# Refining an antibody Fv against a Campylobacterales putative nucleotidyltransferase

The starting design is an antibody Fv set against a mostly helical face of a putative nucleotidyltransferase from Campylobacterales.

Target: MTKHNTLVSQQDILDYLKSIKPKLLKDGVTDLGLFGSYAKGTNTYFSDIDIALKTTDRFVKRLSGIEALIYLDNLKEQIKRYFRLPVDICDTASLSKEKKDKLLKGIIYV

Starting Fv: VH: EVQLVESGGGLVQPGGSLRLSCATSGYTYDNYDIHWVRQAPGKGLEWVASIDVDNGNTNYNQRFKGRFTISLDKSKRTAYLQMNSLRAEDTAVYYCASQGPMGKEYWGQGTLVTVSS VL: DIQMTQSPSSLSASVGDRVTITCRASQSSKGEVGLDEHWYQQKPGKAPKVLISYGFFRQSGVPSRFSGSGSGTDFTLTISSLQPEDFATYYCQHLENDPWTFGQGTKVEIK

Backbone model:
């Protein structure tokens, strides 16, 4: 992560997520949200943008395992290109309730 | 208040060389790219090269086959386009432009390069 | 590399008309969310000005009559009610890959 002053706010990220949400829903991706330091308001210039989503049975029917990984990597890279900040994507479909409650504390769903 | 100012254009004979400058100012962020884009008289826009101002990575339009080189002097906040083995078809207005986060993008006024006997 | 085909190459229109300009990429964008396409306006003797970034994000100061849309390989710029200051040449641009690729331009002229 390069050292720089960021212009990106929590609201900027939420607005972007809202704008891409319809396309994600069409592709079978739900539960789109922002978590981590940007959601809590504790972010620094070292912080990643942490995005949660859920791949559904509809998504899996359309994309095989490797194709699903490519889709999520392409999504990460698209968001990274827009904000010019590091991005992590968490697919919550495989997480237990306990892991979700811990990892996604403070999540803001769009 | 972000500004890009190109300079160094002029008349040059075929086979000659020329170095263009793109002086930048007014940035409040570090993560942007500088691009050179040219436009021949009455023609469309053609991308030439780019440099990431943070890590120095460069990319080039293969059409120019190594004749053009982009570089950056961070201390002067100035990008350069070195153009060698110039041909009549390189006659164009050369723009520099920057692209930063959230689609922030700025263009200079352009500098004219004329390649003629 | 991606080729961008823009149509029409020119059009004549009156103030108040709805104008659409299309651009087709030779390949689909990787990742089908967020478009990797910009739209530019250029007036004679001036540098290009970005209107729409990433398919549909209007730049600050750009009037709401300008909008972008598209999916897959097909992208559209719409001017909902053409104004006198909108007579210009418009370019699409694809940037999924680092190299910028421009369409050939669409000249919008007064009828």
């Amino acid at each position: 992560m390069t050292k720089h002053n960021t212009l990106v706010s929590q609201q900027d990220i939420l607005d972007y997520l809202k704008s891409i949400k319809p396309k994600l829903l069409k592709d079978g991706v739900t539960d789109l949200g922002l978590f981590g330091s940007y959601a809590k308001g504790t972010n620094t210039y070292f912080s990643d943008i942490d995005i949660a989503l859920k791949t559904t049975d509809r998504f899996v029917k359309r994309l095989s395992g490797i194709e699903a990984l490519i889709y999520l990597d392409n999504l990460k890279e698209q968001i990274k290109r827009y904000f010019r900040l590091p991005v992590d994507i968490c697919d919550t479909a495989s997480l237990s309730k306990e892991k979700k409650d811990k990892l996604l504390k403070g999540i803001i769903y769009v | 208040e972000v500004q890009l100012v190109e300079s160094g254009g002029g008349l040059v004979q075929p086979g000659g060389s020329l170095r263009l400058s793109c002086a930048t100012s007014g940035y409040t962020y570090d993560n942007y790219d500088i691009h050179w884009v040219r436009q021949a008289p009455g023609k469309g826009l053609e991308w030439v090269a780019s440099i990431d101002v943070d890590n120095g990575n460069t990319n080039y339009n293969q059409r120019f086959k190594g004749r053009f080189t982009i570089s950056l002097d961070k201390s002067k906040r100035t990008a350069y386009l070195q153009m060698n083995s110039l041909r009549a078809e390189d006659t164009a207005v050369y723009y520099c432009a920057s692209q930063g986060p959230m689609g922030k993008e700025y263009w200079g006024q352009g500098t004219l390069v004329t390649v003629s006997s | 590399d991606i080729q961008m085909t823009q149509s029409p190459s020119s059009l004549s229109a009156s103030v108040g008309d709805r104008v659409t300009i299309t651009c087709r990429a030779s390949q689909s964008s990787k990742g089908e969310v967020g478009l990797d396409e910009h739209w530019y306006q250029q007036k004679p003797g001036k540098a290009p000005k970005v209107l729409i970034s990433y398919g549909f994000f209007r730049q600050s100061g750009v009037p709401s009559r300008f909008s972008g849309s598209g999916s897959g390989t097909d992208f559209t710029l719409t001017i909902s009610s053409l104004q006198p200051e909108d007579f210009a040449t418009y370019y699409c641009q694809h940037l999924e890959n680092d190299p910028w690729t421009f369409g050939q331009g669409t000249k919008v002229e007064i009828k």

Numbering runs sequentially along each chain. Heavy-chain Met102 rests on target Leu7, Val8, Asp12, Tyr82 and Phe83, while heavy-chain Asp33 and Gln99 hold target Arg84. Light-chain Asp36 pairs with target Arg81, and light-chain Tyr54 lies against target Tyr82. All structures and binding changes here are computed, and none is confirmed by measurement.

## Round 1

The predicted effect of heavy-chain Tyr29 to Trp with light-chain Glu32 to Tyr is stronger binding. Trp29 gives up its predecessor's contact with target Leu7. Tyr32, replacing a loosely engaged acid, packs against target Tyr71 and hydrogen-bonds to target Gln78 through its backbone. That may explain the gain, though neither replacement is tested alone. This becomes the incumbent.

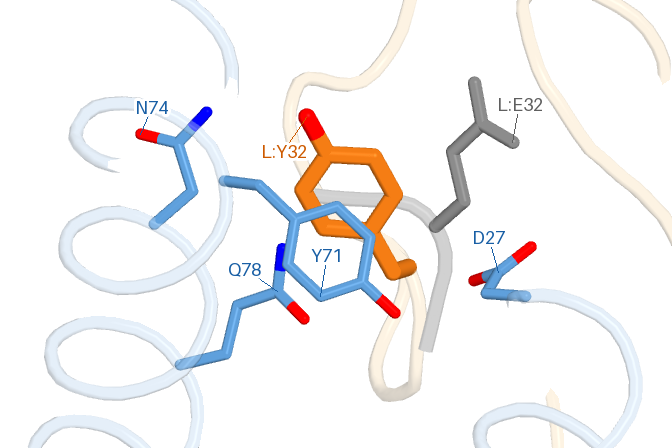
Light-chain Glu32 to Tyr, old side chain gray and new orange, with target Asp27, Tyr71, Asn74 and Gln78 in blue. These views use one predicted model apiece and draw its polar contacts as dashes; the discussion ignores those that don't recur across predictions.

## Round 2

Think of light-chain Gly31 to Tyr plus Gly55 to Phe as neutral for predicted binding. Tyr31 reaches target Leu63, Glu67 and Ile70, which glycine does not, while position 55 stays unengaged. The pose shifts and light-chain Val33 loses target Ile20, perhaps offsetting the new packing. The incumbent stays.

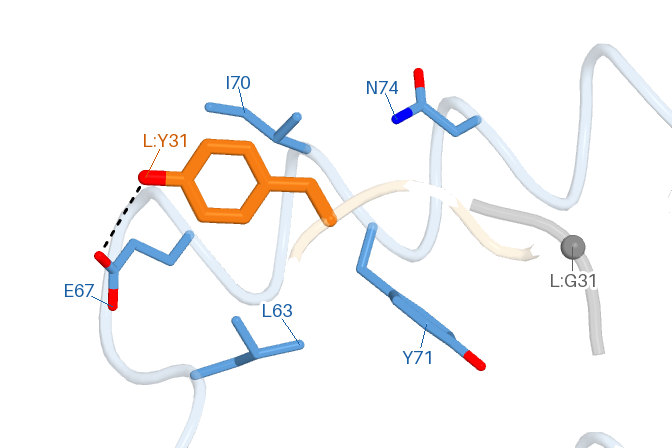
Light-chain Gly31 to Tyr near target Leu63, Glu67 and Ile70, with the old binder laid onto the new pose.

## Round 3

Heavy-chain Asp30 to Trp and Lys104 to Gly, with light-chain Tyr54 to Val, are worth a look because they severely impair predicted binding. The Fv adopts a different pose. Both heavy-chain positions were marginal, but Tyr54 lay against target Arg81 and Tyr82, and the smaller valine holds neither, a plausible cause. The incumbent stays.

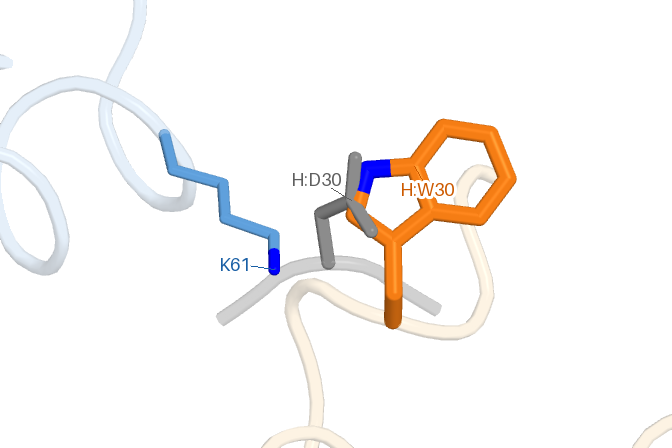
Heavy-chain Asp30 to Trp near target Lys61, with the old binder laid onto the new pose.

## Round 4

With light-chain Gly55 to Leu and Phe57 to His, binding is expected to get stronger. Leu55 adds packing against target Lys23, whose long aliphatic stem suits a hydrophobic neighbor. His57 surrenders phenylalanine's contact with target Tyr16 and only grazes target Tyr82. The pose shifts, giving the first light-chain loop backbone hydrogen bonds to target Lys23 and Asn74. Both replacements join the incumbent.

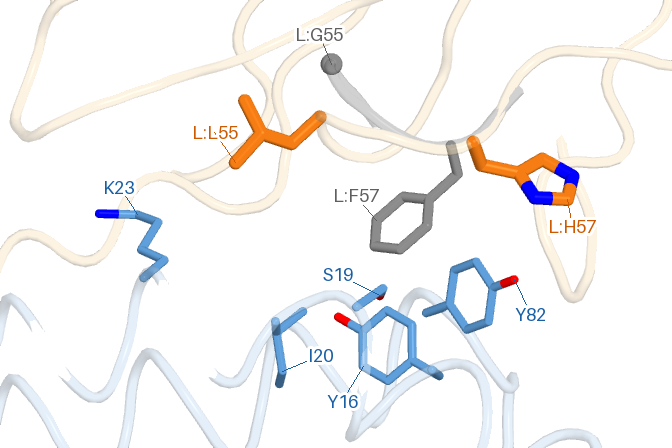
Light-chain Gly55 to Leu and Phe57 to His near target Tyr16, Lys23 and Tyr82.

## Round 5

Think of light-chain Gly34 to Tyr, Leu35 to Asn and Tyr54 to His as a predicted downgrade. Tyr34 picks up target Lys23, but polar Asn35 abandons leucine's seat among target Ile20, Lys23 and Gln78, and His54 keeps target Tyr82 while losing Arg81. The lost packing probably outweighs the gain. The incumbent stays.

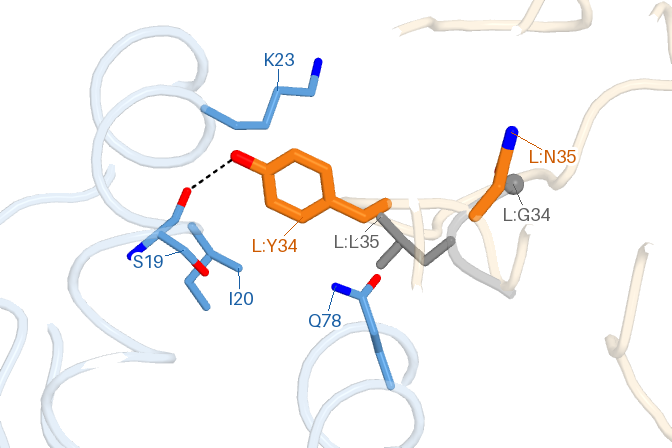
Light-chain Gly34 to Tyr and Leu35 to Asn near target Ile20, Lys23 and Gln78, with the old binder laid onto the new pose.

## Round 6

Light-chain Gly31 to Phe with His57 to Ile merits a look because it leaves predicted binding about level. Phe31 adds packing on target Leu63, Glu67 and Ile70, while position 57 remains peripheral. Covering this patch apparently guarantees no gain. The incumbent stays.

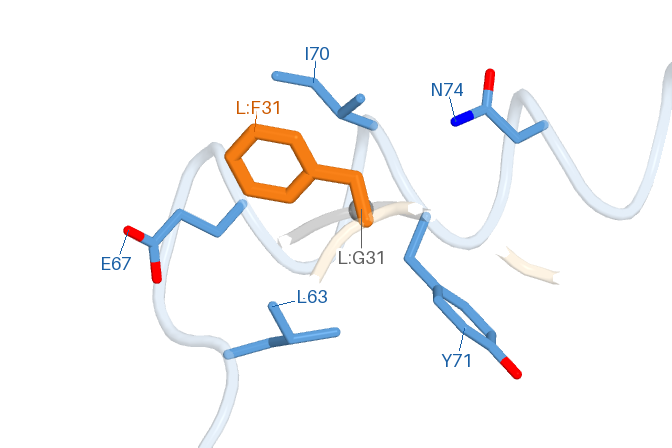
Light-chain Gly31 to Phe near target Leu63, Glu67 and Ile70.

## Round 7

The likely effect of heavy-chain Gly100 to Trp, with light-chain Gly31 to Tyr and Asp36 to Glu, is much weaker predicted binding. No reliable placement emerges, so the new contacts are unknown. Tyr31 was accommodated earlier, and Gly100 sits beside target Arg84, where tryptophan may not fit. The incumbent stays.

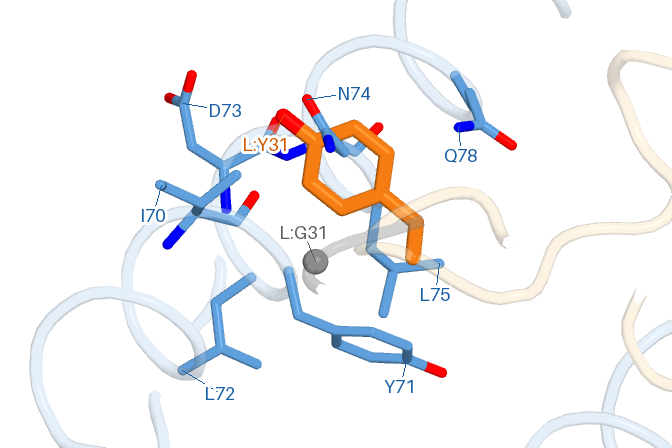
Light-chain Gly31 to Tyr near target Ile70, Tyr71 and Asn74, with the variant laid onto the earlier pose.

## Round 8

Think of light-chain Tyr32 to Arg plus Asp36 to Glu as a downgrade in modelled binding. Position 32 only brushes target Tyr71 and Asn74, before and after. The longer Glu36 keeps the salt bridge to target Arg81 but packs less against it. These small changes don't clearly explain the decline. The incumbent stays.

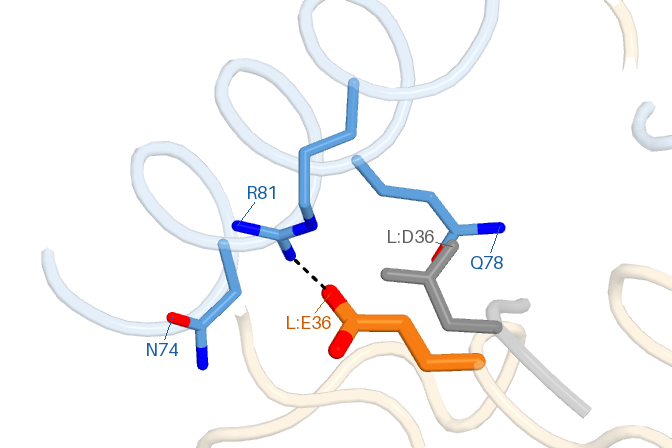
Light-chain Asp36 to Glu near target Asn74, Gln78 and Arg81.

## Round 9

Light-chain Asp36 to Leu, Tyr54 to Lys and Phe56 to Leu deserve a look because they sharply impair predicted binding. The model cannot settle on a pose. The original residues touched target Arg81, Tyr82 and Ser19, and removing an acid while adding lysine near that arginine could be repulsive. The incumbent stays.

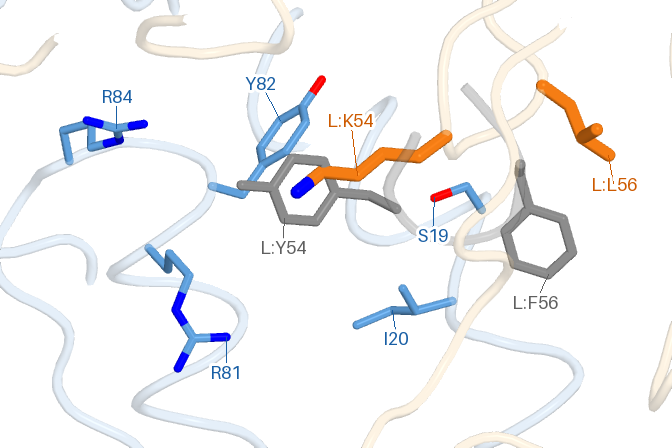
Light-chain Tyr54 to Lys and Phe56 to Leu near target Ser19, Arg81 and Tyr82.

## Round 10

With heavy-chain Pro101 to Leu and Met102 to Lys, plus light-chain Gly31 to Tyr, binding is predicted to get far weaker. Leu101 spreads onto target Leu7, Val8 and Phe83, and Tyr31 covers its earlier patch. Lys102 gains a salt bridge to target Asp12 but loses Val8, and heavy-chain Gln99 drops a hydrogen bond to target Arg84. Burying a charge or losing proline's rigidity may cost more than the new contacts repay. The incumbent stays.

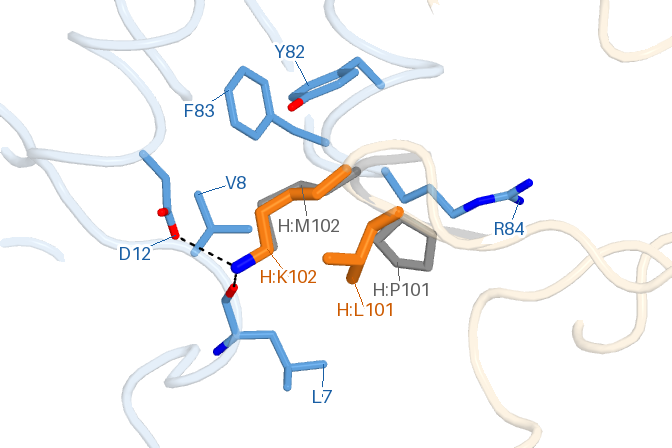
Heavy-chain Pro101 to Leu and Met102 to Lys near target Val8, Asp12 and Phe83.

## Round 11

Think of heavy-chain Met102 to Leu, with light-chain Gly31 to Tyr and Asp36 to Asn, as a predicted upgrade. Leu102 keeps methionine's contacts with a less flexible side chain. Tyr31 covers target Leu63, Glu67, Ile70 and now Tyr71. Asn36 gives up the salt bridge to target Arg81, but heavy-chain Asp33 takes it over. The credit cannot be divided, and all three enter the incumbent.

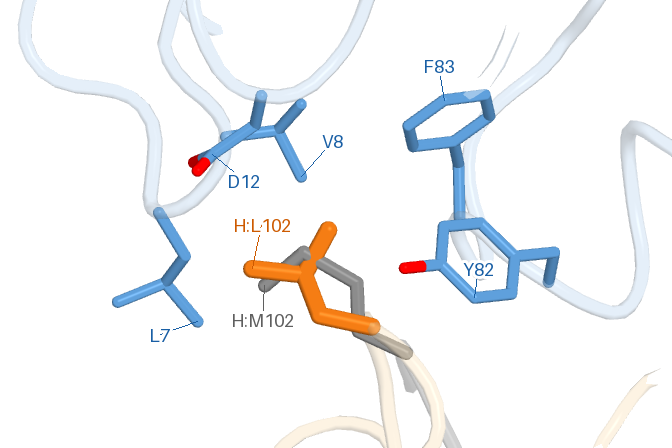
Heavy-chain Met102 to Leu near target Val8, Asp12, Tyr82 and Phe83.

## Round 12

Light-chain Leu55 to Ala with Phe56 to Pro is worth a look because it impairs predicted binding. The original pair covered target Ser19, Ile20 and Lys23, and neither smaller residue makes lasting contact, probably for lack of reach. Heavy-chain Asp33 also loses target Arg81. The incumbent stays.

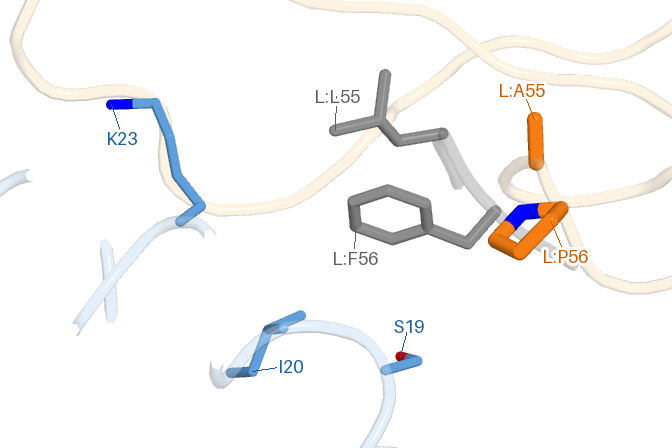
Light-chain Leu55 to Ala and Phe56 to Pro near target Ser19, Ile20 and Lys23.

## Round 13

The likely effect of heavy-chain Gln99 to Val and Leu102 to Met, with light-chain Asn36 to Gly, is far weaker modelled binding. Valine cannot make glutamine's side-chain hydrogen bonds to target Arg81 and Arg84, a probable contributor. Met102 misses target Val8, and Gly36 trades packing on target Gln78 for a backbone hydrogen bond. The incumbent stays.

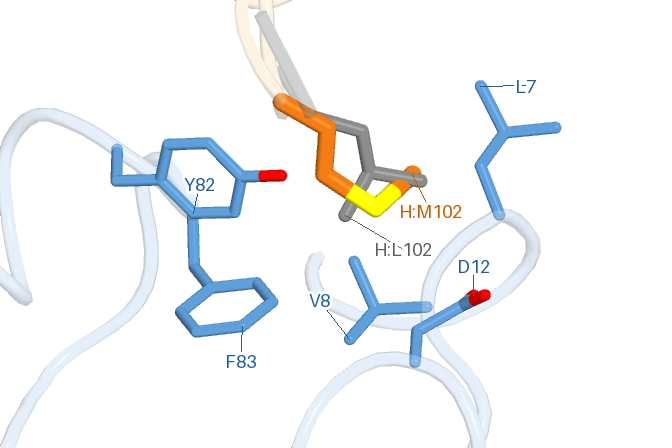
Heavy-chain Leu102 to Met near target Val8, Tyr82 and Phe83.

## Round 14

Think of heavy-chain Asn31 to Asp and Gly100 to Tyr, with light-chain Tyr54 to Phe, as a large predicted downgrade. No dependable pose results. Asn31 and Gly100 only skimmed target Arg84, while Tyr54 lay on target Arg81 and Tyr82. As in round 7, a ring replaces Gly100, suggesting crowding without proving it. The incumbent stays.

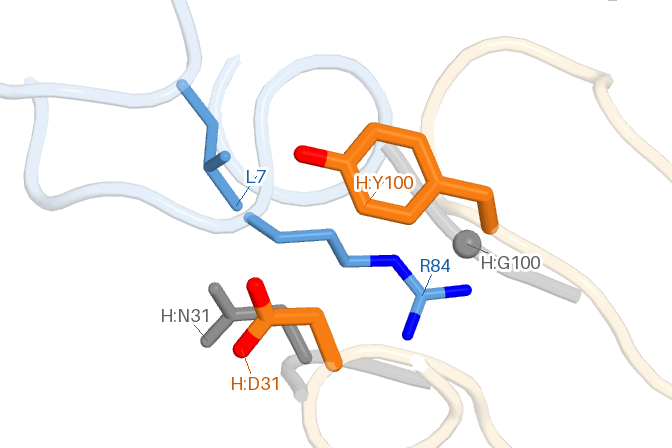
Heavy-chain Asn31 to Asp and Gly100 to Tyr near target Leu7 and Arg84, with the variant laid onto the earlier pose.

## Round 15

Light-chain Leu35 to Asn with Phe56 to Tyr repays a look because it weakens predicted binding. Both original residues packed against target Ile20 and Lys23, whereas their replacements hardly touch the target. Added polarity seems ill suited here. The incumbent stays.

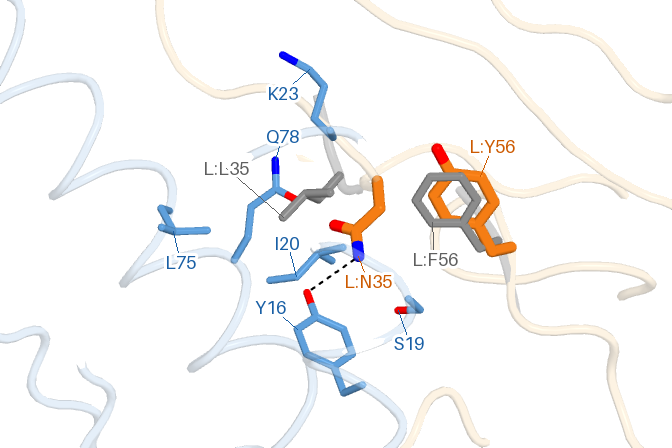
Light-chain Leu35 to Asn and Phe56 to Tyr near target Ser19, Ile20, Lys23 and Gln78.

## What the target wants

The best design comes from round 11, with a confidently modelled interface and far better predicted binding than the start. It carries heavy-chain Trp29 and Leu102, and light-chain Tyr31, Tyr32, Asn36, Leu55 and His57.

Final Fv: VH: EVQLVESGGGLVQPGGSLRLSCATSGYTWDNYDIHWVRQAPGKGLEWVASIDVDNGNTNYNQRFKGRFTISLDKSKRTAYLQMNSLRAEDTAVYYCASQGPLGKEYWGQGTLVTVSS VL: DIQMTQSPSSLSASVGDRVTITCRASQSSKYYVGLNEHWYQQKPGKAPKVLISYLFHRQSGVPSRFSGSGSGTDFTLTISSLQPEDFATYYCQHLENDPWTFGQGTKVEIK

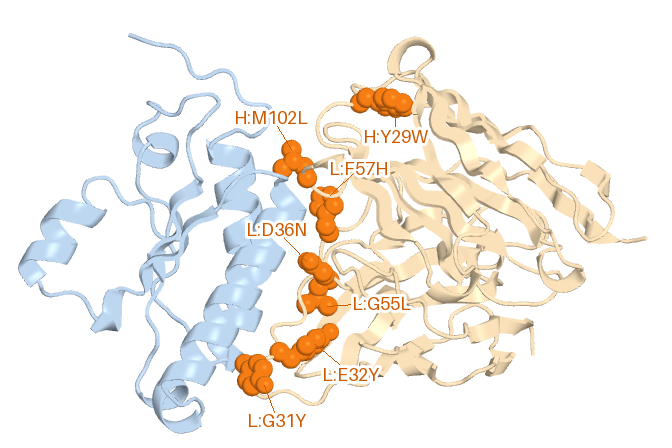
The final complex, target pale blue and binder pale orange, with changed side chains as orange spheres.

Although replacements always come in groups, the predictions favor a hydrophobic residue at heavy-chain 102 against target Val8, Tyr82 and Phe83, and polar partners, heavy-chain Asp33 and Gln99, for target Arg81 and Arg84. Light-chain Leu35, Leu55 and Phe56 supply nonpolar cover around target Ile20 and Lys23, and light-chain Tyr54 lies on target Arg81 and Tyr82. A ring at light-chain 31 fits near target Leu63 and Ile70, though its own benefit is unproven.

The predictions disfavor bulk at heavy-chain 100, a positive charge at heavy-chain 102, loss of the amide at heavy-chain 99, and smaller or more polar side chains at light-chain 35, 54 and 56.